# Nanobody variants against a DJ-1/PfpI domain-containing protein

This site on a DJ-1/PfpI domain-containing protein posed a problem of mixed chemistry. Aromatic rings and methionines lay among lysines, histidines and exposed loop backbone, so a nanobody had to cover greasy surface without stranding polar groups away from water.

The target sequence was: MARKHLKPPVSAEEEDVEEEGVLPADRSAMLTLLHRCSRNFLTFSTIQAGNRSYYTTQMGKRVAVVLAGCGVYDGSEIHEASAVLVHLSRRGASVNMFAPNIDQMHVVNHLKGEPSEEKRNVLVESARLARGDIQDLSKLSVKDHDAVIFPGGFGAAKNLCTWAMQGKDCSVNDEVKATLQAFHGEGKPIGLCCISPVLAAKVYPDTTDTAAAINQLGCKHVSKGVSESHVDEKNKLVTTSAFMCKAPIHEIFDGIGAMVQDVLKLA

The starting nanobody was: EVQLVESGGGLVQPGRSLTLSCAASGFDVLYAKMGWYRQAPGKQRELVAAINLFATRYADSVKGRFTISRDNAKNSIYLQMNSLRPEDTALYYCAARDLLTLEEEYWGQGTQVTVSS

Predicted starting complex, target first:
């Protein structure tokens, strides 16, 4: 059952302005507050009071992150989702998280790599990654965001579309398709990790080389390293291989960082 | 159709090396839990080495001597067996489970390795 709840009040993560913004600029905090209250008067709050966190928070991009559950084999890849969030936070972006309110296609015993008879819901499981701060994907508005990012994990191929069972003949979840079409139609960038590029390949059959994109998903970025991203400038699609490559986790983390940076540059 | 075809077995002297290959078709080895198992006459089948997207694992009896690897372009896995011992004599099987579909586990026909003077 889809929840019609509004975004939790905790989404005020905009208050991530603590240490640097407060200490050296306490006497200037009032000027910083004026800047936060009036976005039309940004020049007034650019005084160098050592409160960089306040300043950058007001100028940060708004990024939607779409999750597909919690766990690499039946949801979103936990390390990829975490890396996306860390890199967005480091660059001063605000984040709103979303997932479809649907039954999970599989529940996988990750220790054994075997199916379980347990039943789970994609939005409920995604809330584990979002620390409860997440909304039904049906509530995502392109007008409220500058970019959207899809972390990887087999849940992208199982829950956000049917690629896991149907391959190239797959269909994309209606809300996911609508999201991709909305961001693309508004000229806003889309970031995709790991297996998630299959979603874009299915949605853009007429304006992209869909067959080539599907073939690239078989192993990774053509001629790109694990710590890099690939940018399709025409469609504003940014991808990184992430765990599709065997590499140390920190190199995968860096590649997701490159993808996040390129998404924010296009936003 | 899923198919696993092992090759590379044979007769080899103790202390020598052998490389086993398993060519897969009908699924992508990148998205699979794959492994090498062996069964000596009168013994239970045992795991030798396993590989998936994130990690490799080895039986204690082969650690440091055997190496499992994956070649995604050839859709194959390999078992490099060094410092072979007579107790490594067995029928070696390739096995796979596609972690995307979670369908049944598939098994190859096996390839014989005999370590003998």
């Amino acid at each position: 059952m889809a929840r019609k709840h509004l975004k939790p009040p905790v989404s005020a993560e905009e208050e991530d302005v603590e240490e640097e913004g407060v200490l050296p600029a306490d006497r200037s905090a009032m000027l910083t507050l004026l800047h936060r209250c009036s976005r039309n008067f940004l020049t007034f709050s650019t005084i160098q009071a050592g409160n960089r966190s306040y300043y950058t928070t007001q100028m940060g991009k708004r990024v939607a992150v779409v999750l597909a559950g919690c766990g690499v084999y039946d949801g979103s890849e936990i390390h990829e989702a975490s890396a996306v969030l860390v890199h967005l936070s480091r660059r001063g972006a605000s984040v709103n998280m979303f997932a479809p309110n649907i039954d999970q296609m599989h529940v996988v015993n990750h220790l054994k790599g075997e199916p379980s008879e347990e039943k789970r819901n994609v939005l409920v499981e995604s809330a584990r990654l979002a620390r409860g701060d997440i909304q039904d994907l049906s509530k995502l508005s392109v007008k409220d965001h500058d970019a959207v990012i899809f972390p990887g994990g087999f849940g992208a191929a199982k829950n956000l579309c049917t690629w896991a069972m149907q391959g190239k003949d797959c269909s994309v979840n209606d809300e996911v398709k609508a999201t991709l079409q909305a961001f693309h139609g508004e000229g806003k960038p889309i970031g995709l990790c790991c297996i998630s590029p299959v979603l874009a390949a299915k949605v853009y059959p007429d304006t992209t080389d869909t067959a080539a994109a599907i073939n690239q998903l078989g192993c990774k970025h053509v001629s790109k390293g694990v710590s890099e991203s690939h940018v399709d400038e025409k469609n504003k699609l940014v991808t990184t291989s992430a765990f599709m490559c065997k590499a140390p986790i920190h190199e995968i983390f860096d590649g997701i960082g490159a993808m996040v940076q390129d998404v924010l540059k296009l936003a | 159709e899923v198919q696993l075809v092992e090759s590379g077995g044979g007769l080899v002297q103790p202390g020598r090396s052998l490389t086993l290959s398993c060519a897969a078709s009908g699924f992508d080895v990148l998205y699979a839990k794959m492994g090498w198992y062996r069964q000596a006459p009168g013994k239970q089948r045992e795991l030798v080495a396993a590989i998936n997207l994130f990690a490799t694992r080895y039986a204690d009896s082969v650690k440091g001597r055997f190496t499992i690897s994956r070649d995604n372009a050839k859709n194959s896995i390999y078992l490099q067996m060094n410092s072979l011992r007579p107790e490594d004599t067995a029928l070696y099987y390739c096995a796979a489970r596609d972690l995307l579909t979670l369908e049944e586990e598939y098994w190859g026909q096996g390839t014989q390795v005999t370590v003998s003077s």

All structures and outcomes here were computed, and none was checked by experiment. Numbering ran sequentially along each chain, with no antibody scheme. Each mutant was built on, and compared with, the best design so far, called the template.

1. L100W enlarged a CDR3 leucine that touched target F154 and A164 and made a backbone hydrogen bond to K158. The mutant underperformed in silico. No reliable pose emerged, so crowding by the indole was only a possible explanation.

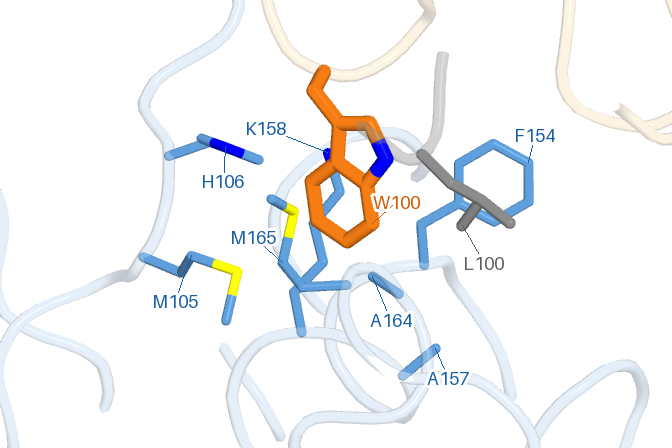
L100W overlaid on the template pose, with the old side chain gray, the new one orange and target residues, including F154, K158 and A164, blue. Only one of the repeated predictions is pictured each time, with dashes for its possible hydrogen bonds; the description keeps to bonds found in a majority of the models.

2. L100F tried a smaller ring in place of the same leucine, beside target F154 and A164. Predicted binding was weaker, and leucine stayed. The complex could not be placed with confidence; perhaps a flat ring suited this spot less than a branched chain.

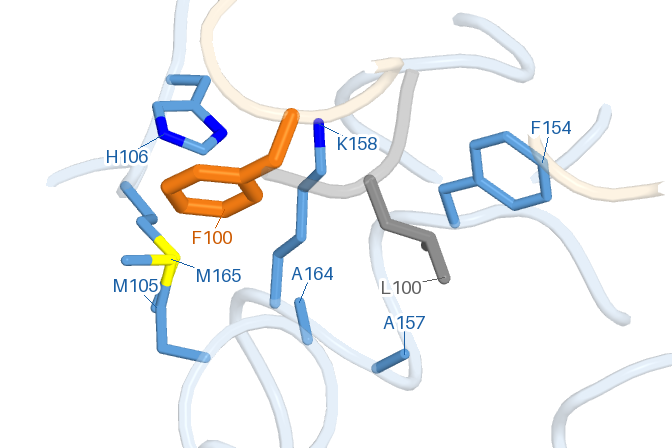
L100F overlaid on the template pose near target F154, K158 and A164.

3. L30F changed a CDR1 leucine that rested against target M244. The modelled interaction became far stronger, and this mutant became the template. The ring reached both M244 and K220, while binder D28 gained a salt bridge to K220 and framework N72 hydrogen-bonded to that lysine's backbone. The larger side chain probably helped seat this whole edge.

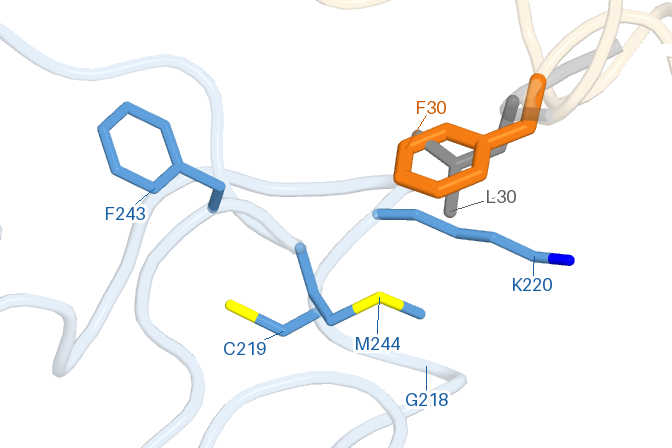
L30F beside target K220 and M244.

4. F30Y added a hydroxyl to the ring touching target K220 and M244, while N52P replaced a CDR2 asparagine that hydrogen-bonded to target Y73. Together they were expected to reduce affinity sharply, and both were dropped. There was no dependable pose. Proline may have distorted the loop, but the two effects could not be separated.

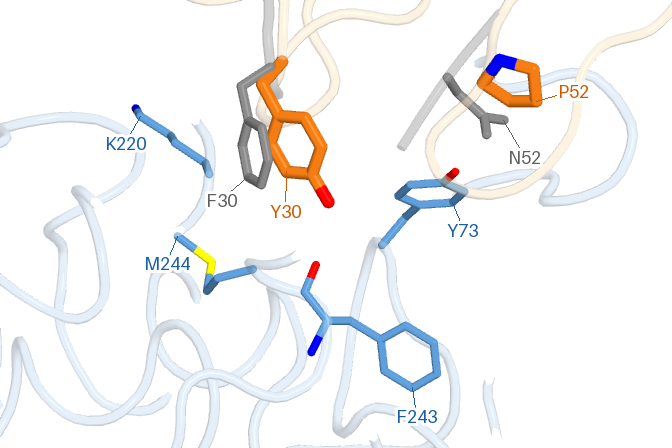
F30Y and N52P overlaid on the template pose near target Y73, K220 and M244.

5. N52E put a charge on the CDR2 partner of target Y73, and L102M changed a CDR3 leucine lying against target H106, V108 and P115. The pair underperformed in silico. E52 still bonded to Y73 and M102 added target E114, but the D28 salt bridge disappeared, as did binder Y31's contact with target W163. Those losses may have outweighed the gains.

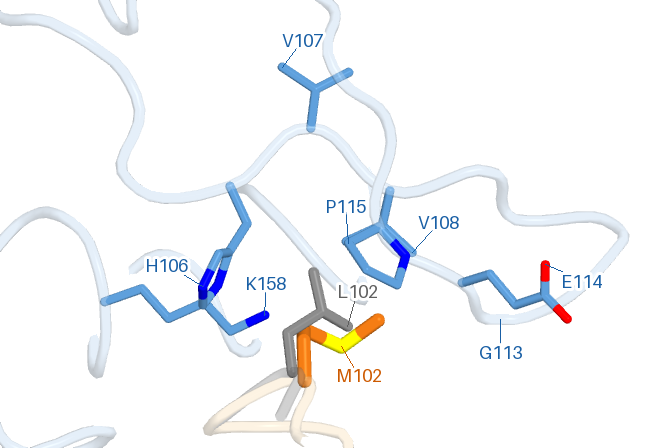
L102M, from the double mutant, beside target H106, V108, E114 and P115.

6. L102M was then made alone, at the leucine touching target H106, V108 and P115. Predicted binding was stronger, and the edit was carried forward. Methionine kept those partners and added E114, plausibly through its longer, flexible chain. Binder F54 also shifted from target V72, Y73 and F243 to M244 and C245. The comparison pointed to N52E as the previous mutant's liability.

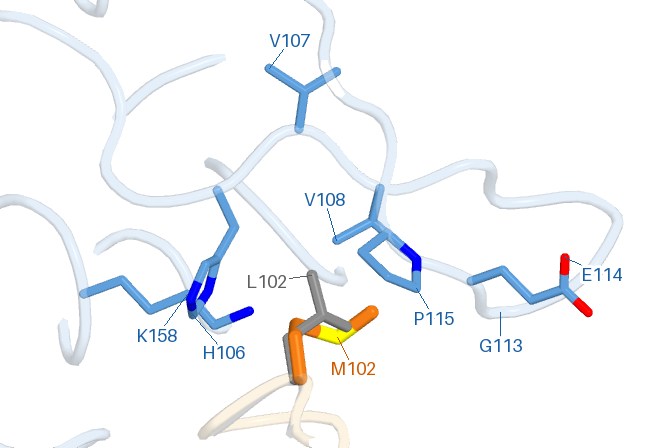
L102M beside target H106, V108, E114 and P115.

7. L100D replaced a leucine that now touched target F154, W163 and A164, with its backbone bonded to H106. The modelled interaction became far weaker, with no trustworthy pose. Burying a carboxylate among those nonpolar groups would likely have cost it water without supplying a partner.

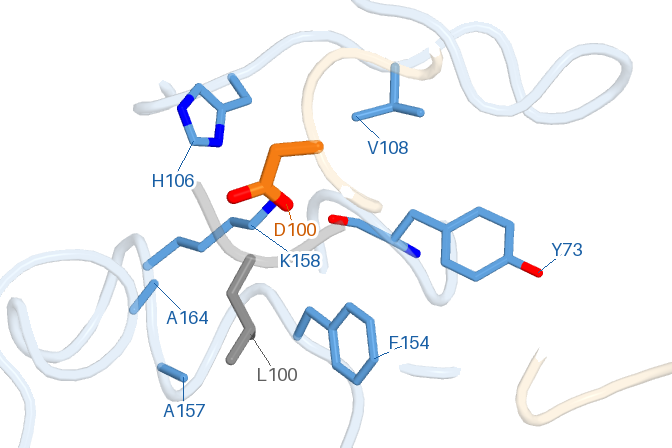
L100D overlaid on the template pose near target H106, F154 and A164.

8. L99I and T101S altered CDR3, where L99 touched target Y73, G113 and F154, and T101 touched target M165. The mutant underperformed by a wide margin in silico. I99 lost G113, S101 kept threonine's contacts, and binder F54 left target M244 and C245. Branching nearer the backbone may have spoiled the fit at 99, though neither edit was isolated.

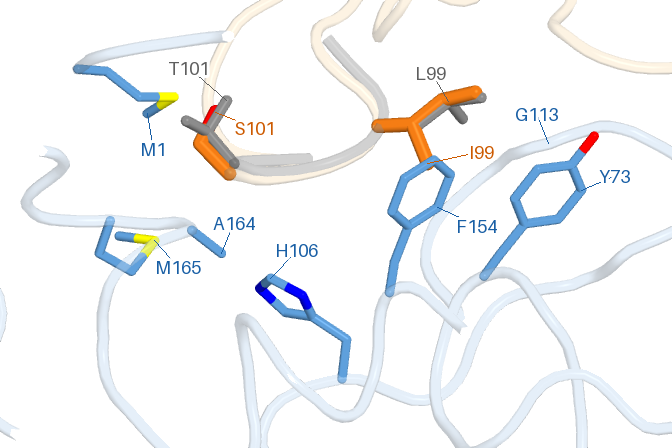
L99I and T101S near target Y73, G113, F154 and M165.

9. F30Y returned by itself, on a CDR1 ring that touched target M244 in this template. It was expected to reduce affinity, so phenylalanine stayed. Tyrosine hydrogen-bonded to the backbone of target F243 but gave up M244, and binder Y31 lost target W163. The new bond apparently did not repay the lost packing.

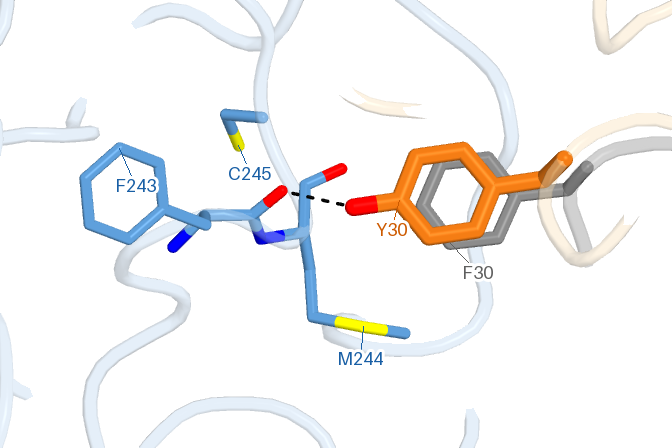
F30Y beside target F243, M244 and C245.

10. L99N placed an amide where the CDR3 leucine met target Y73, G113 and F154. Predicted binding was far weaker. No reliable structure was available, but a polar group of similar size was probably a poor substitute for hydrocarbon against two aromatic rings.

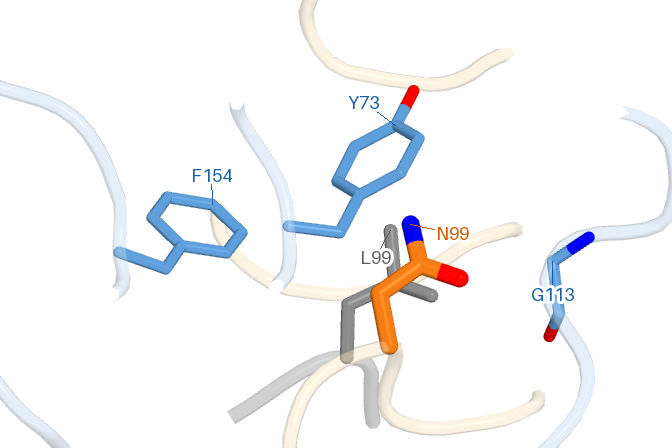
L99N overlaid on the template pose near target Y73, G113 and F154.

11. L100Y and M102F put two rings into CDR3. The leucine had touched target F154, W163 and A164, and the methionine target H106, V108, E114 and P115. The modelled interaction weakened greatly, and the pose was uncertain. Excess bulk was a plausible cause, at either position or both.

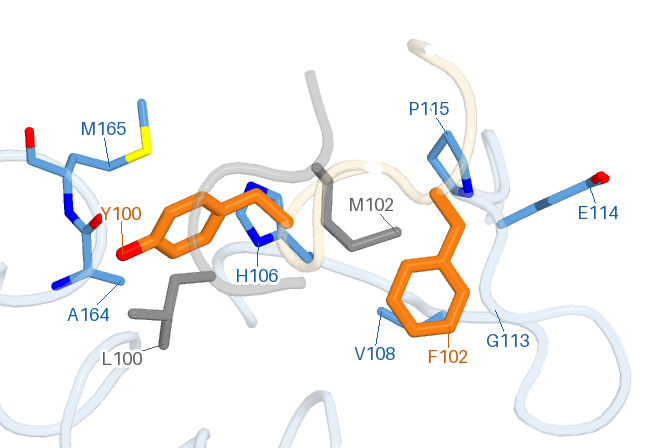
L100Y and M102F overlaid on the template pose near target H106, P115 and A164.

12. L53Y changed a CDR2 leucine in contact with target Y73 and F154. This mutant underperformed in silico. Tyrosine kept Y73, reached target V72 and F243 and bonded to the F243 backbone, but lost F154. That contact may have mattered more than the additions, although the contacts alone did not settle it.

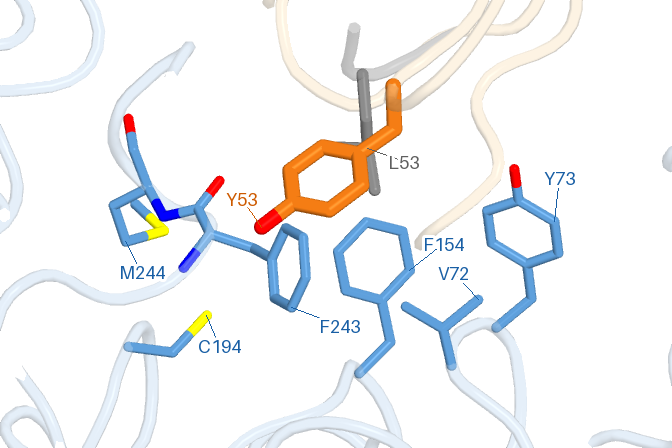
L53Y among target V72, Y73, F154 and F243.

13. Y31Q removed a CDR1 ring that spanned target F154, W163, I195 and M244. The edit was expected to reduce affinity greatly. Glutamine retained only F154, which suggested that a slim polar chain could not fill this broad hydrophobic patch.

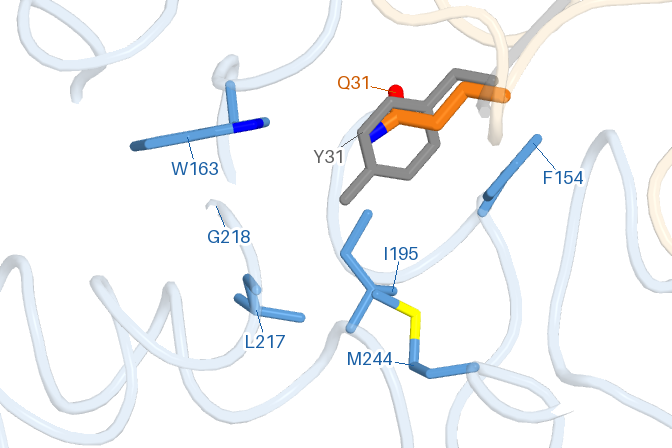
Y31Q near target F154, W163, I195 and M244.

14. Y31R offered a long, charged chain in place of that tyrosine on target F154, W163, I195 and M244. Predicted binding was weaker, and tyrosine stayed. Arginine also held only F154. A new salt bridge from binder K33 to target E114 may have made the loss milder than with glutamine.

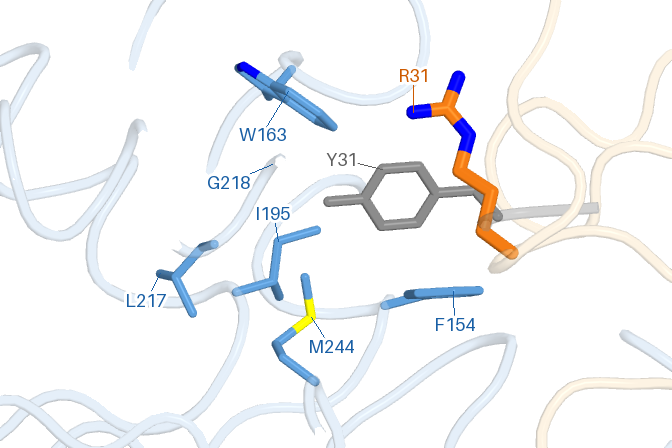
Y31R near target F154, W163, I195 and M244.

15. L99F enlarged the CDR3 leucine that touched target Y73, G113 and F154 and bonded through its backbone to K158. The modelled interaction got weaker. Phenylalanine preserved all these contacts, so they did not explain the result. Binder L53 lost target Y73 and binder F54 changed partners, hinting that the ring disturbed CDR2.

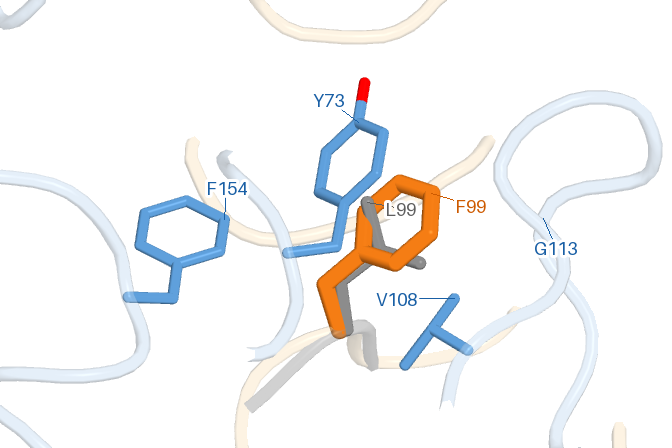
L99F beside target Y73, G113 and F154.

16. L100F was tried on the current template, where leucine lay against target F154, W163 and A164. It underperformed in silico here too. The ring added target A157 and I195, but binder Y31 lost W163 and CDR2 contacts shifted. The extra bulk seemingly came at its neighbours' expense.

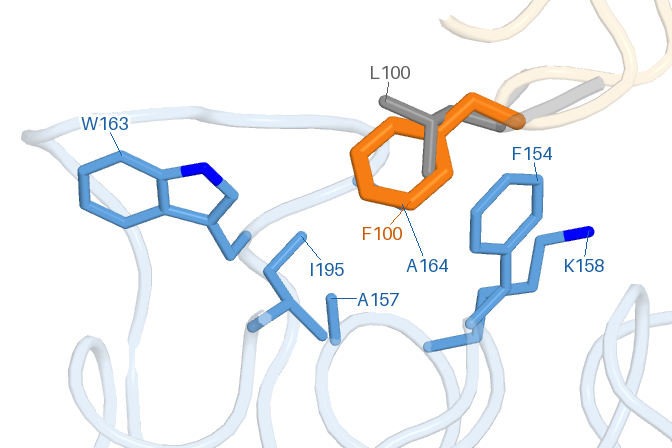
L100F among target F154, A157, W163, A164 and I195.

17. N52M and F54H changed CDR2, where asparagine hydrogen-bonded to target Y73 and phenylalanine touched target M244, C245 and K246. The mutant outperformed the template in silico and replaced it. M52 lay against target Y73, K112 and G113, while H54 kept C245 and K246 and bonded to the backbone of F243 and C245. Binder R57 also bonded to the backbone of target L111. Added packing and satisfied backbone groups probably helped, but neither edit could take the credit alone.

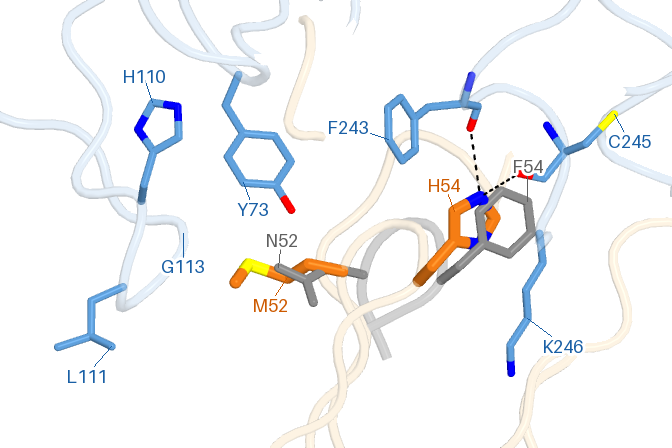
N52M and F54H near target Y73, G113, F243, C245 and K246.

The best design carried L30F, N52M, F54H and L102M. Its predicted binding was far stronger than that of the start, and its interface was modelled with confidence.

Its sequence was: EVQLVESGGGLVQPGRSLTLSCAASGFDVFYAKMGWYRQAPGKQRELVAAIMLHATRYADSVKGRFTISRDNAKNSIYLQMNSLRPEDTALYYCAARDLLTMEEEYWGQGTQVTVSS

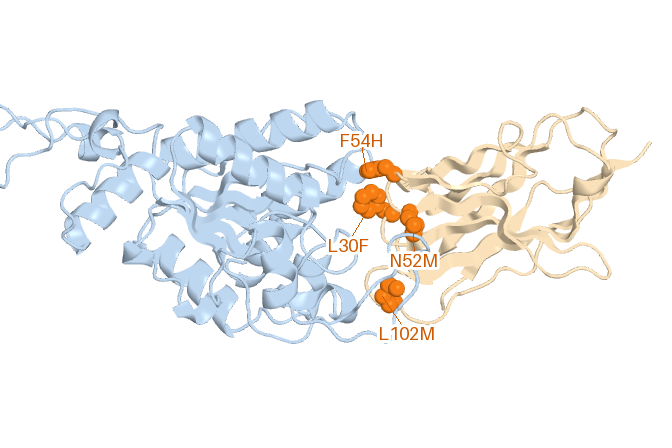
The final complex, with the target pale blue, the binder pale orange and the side chains changed from the start as orange spheres.

So what did this target want? The predictions favored a hydrophobic centre, with binder Y31, L53, L99 and L100 gathered around target F154. Position 31 did best with its broad aromatic ring, and the other three with leucine. Around that centre, they favored phenylalanine at 30 against target K220 and M244, and flexible methionine at 102 along the target loop from H106 to P115. In CDR2 they favored, as a pair, methionine at 52 for packing and histidine at 54 for hydrogen bonds to the target backbone.

The predictions disfavored polar or charged replacements at 31, 99 and 100, aromatic rings at 53, 99 and 100, a hydroxyl on the ring at 30, and glutamate at 52. New contacts alone were a poor guide: several mutants gained some, gave up packing at the centre, and had weaker predicted binding.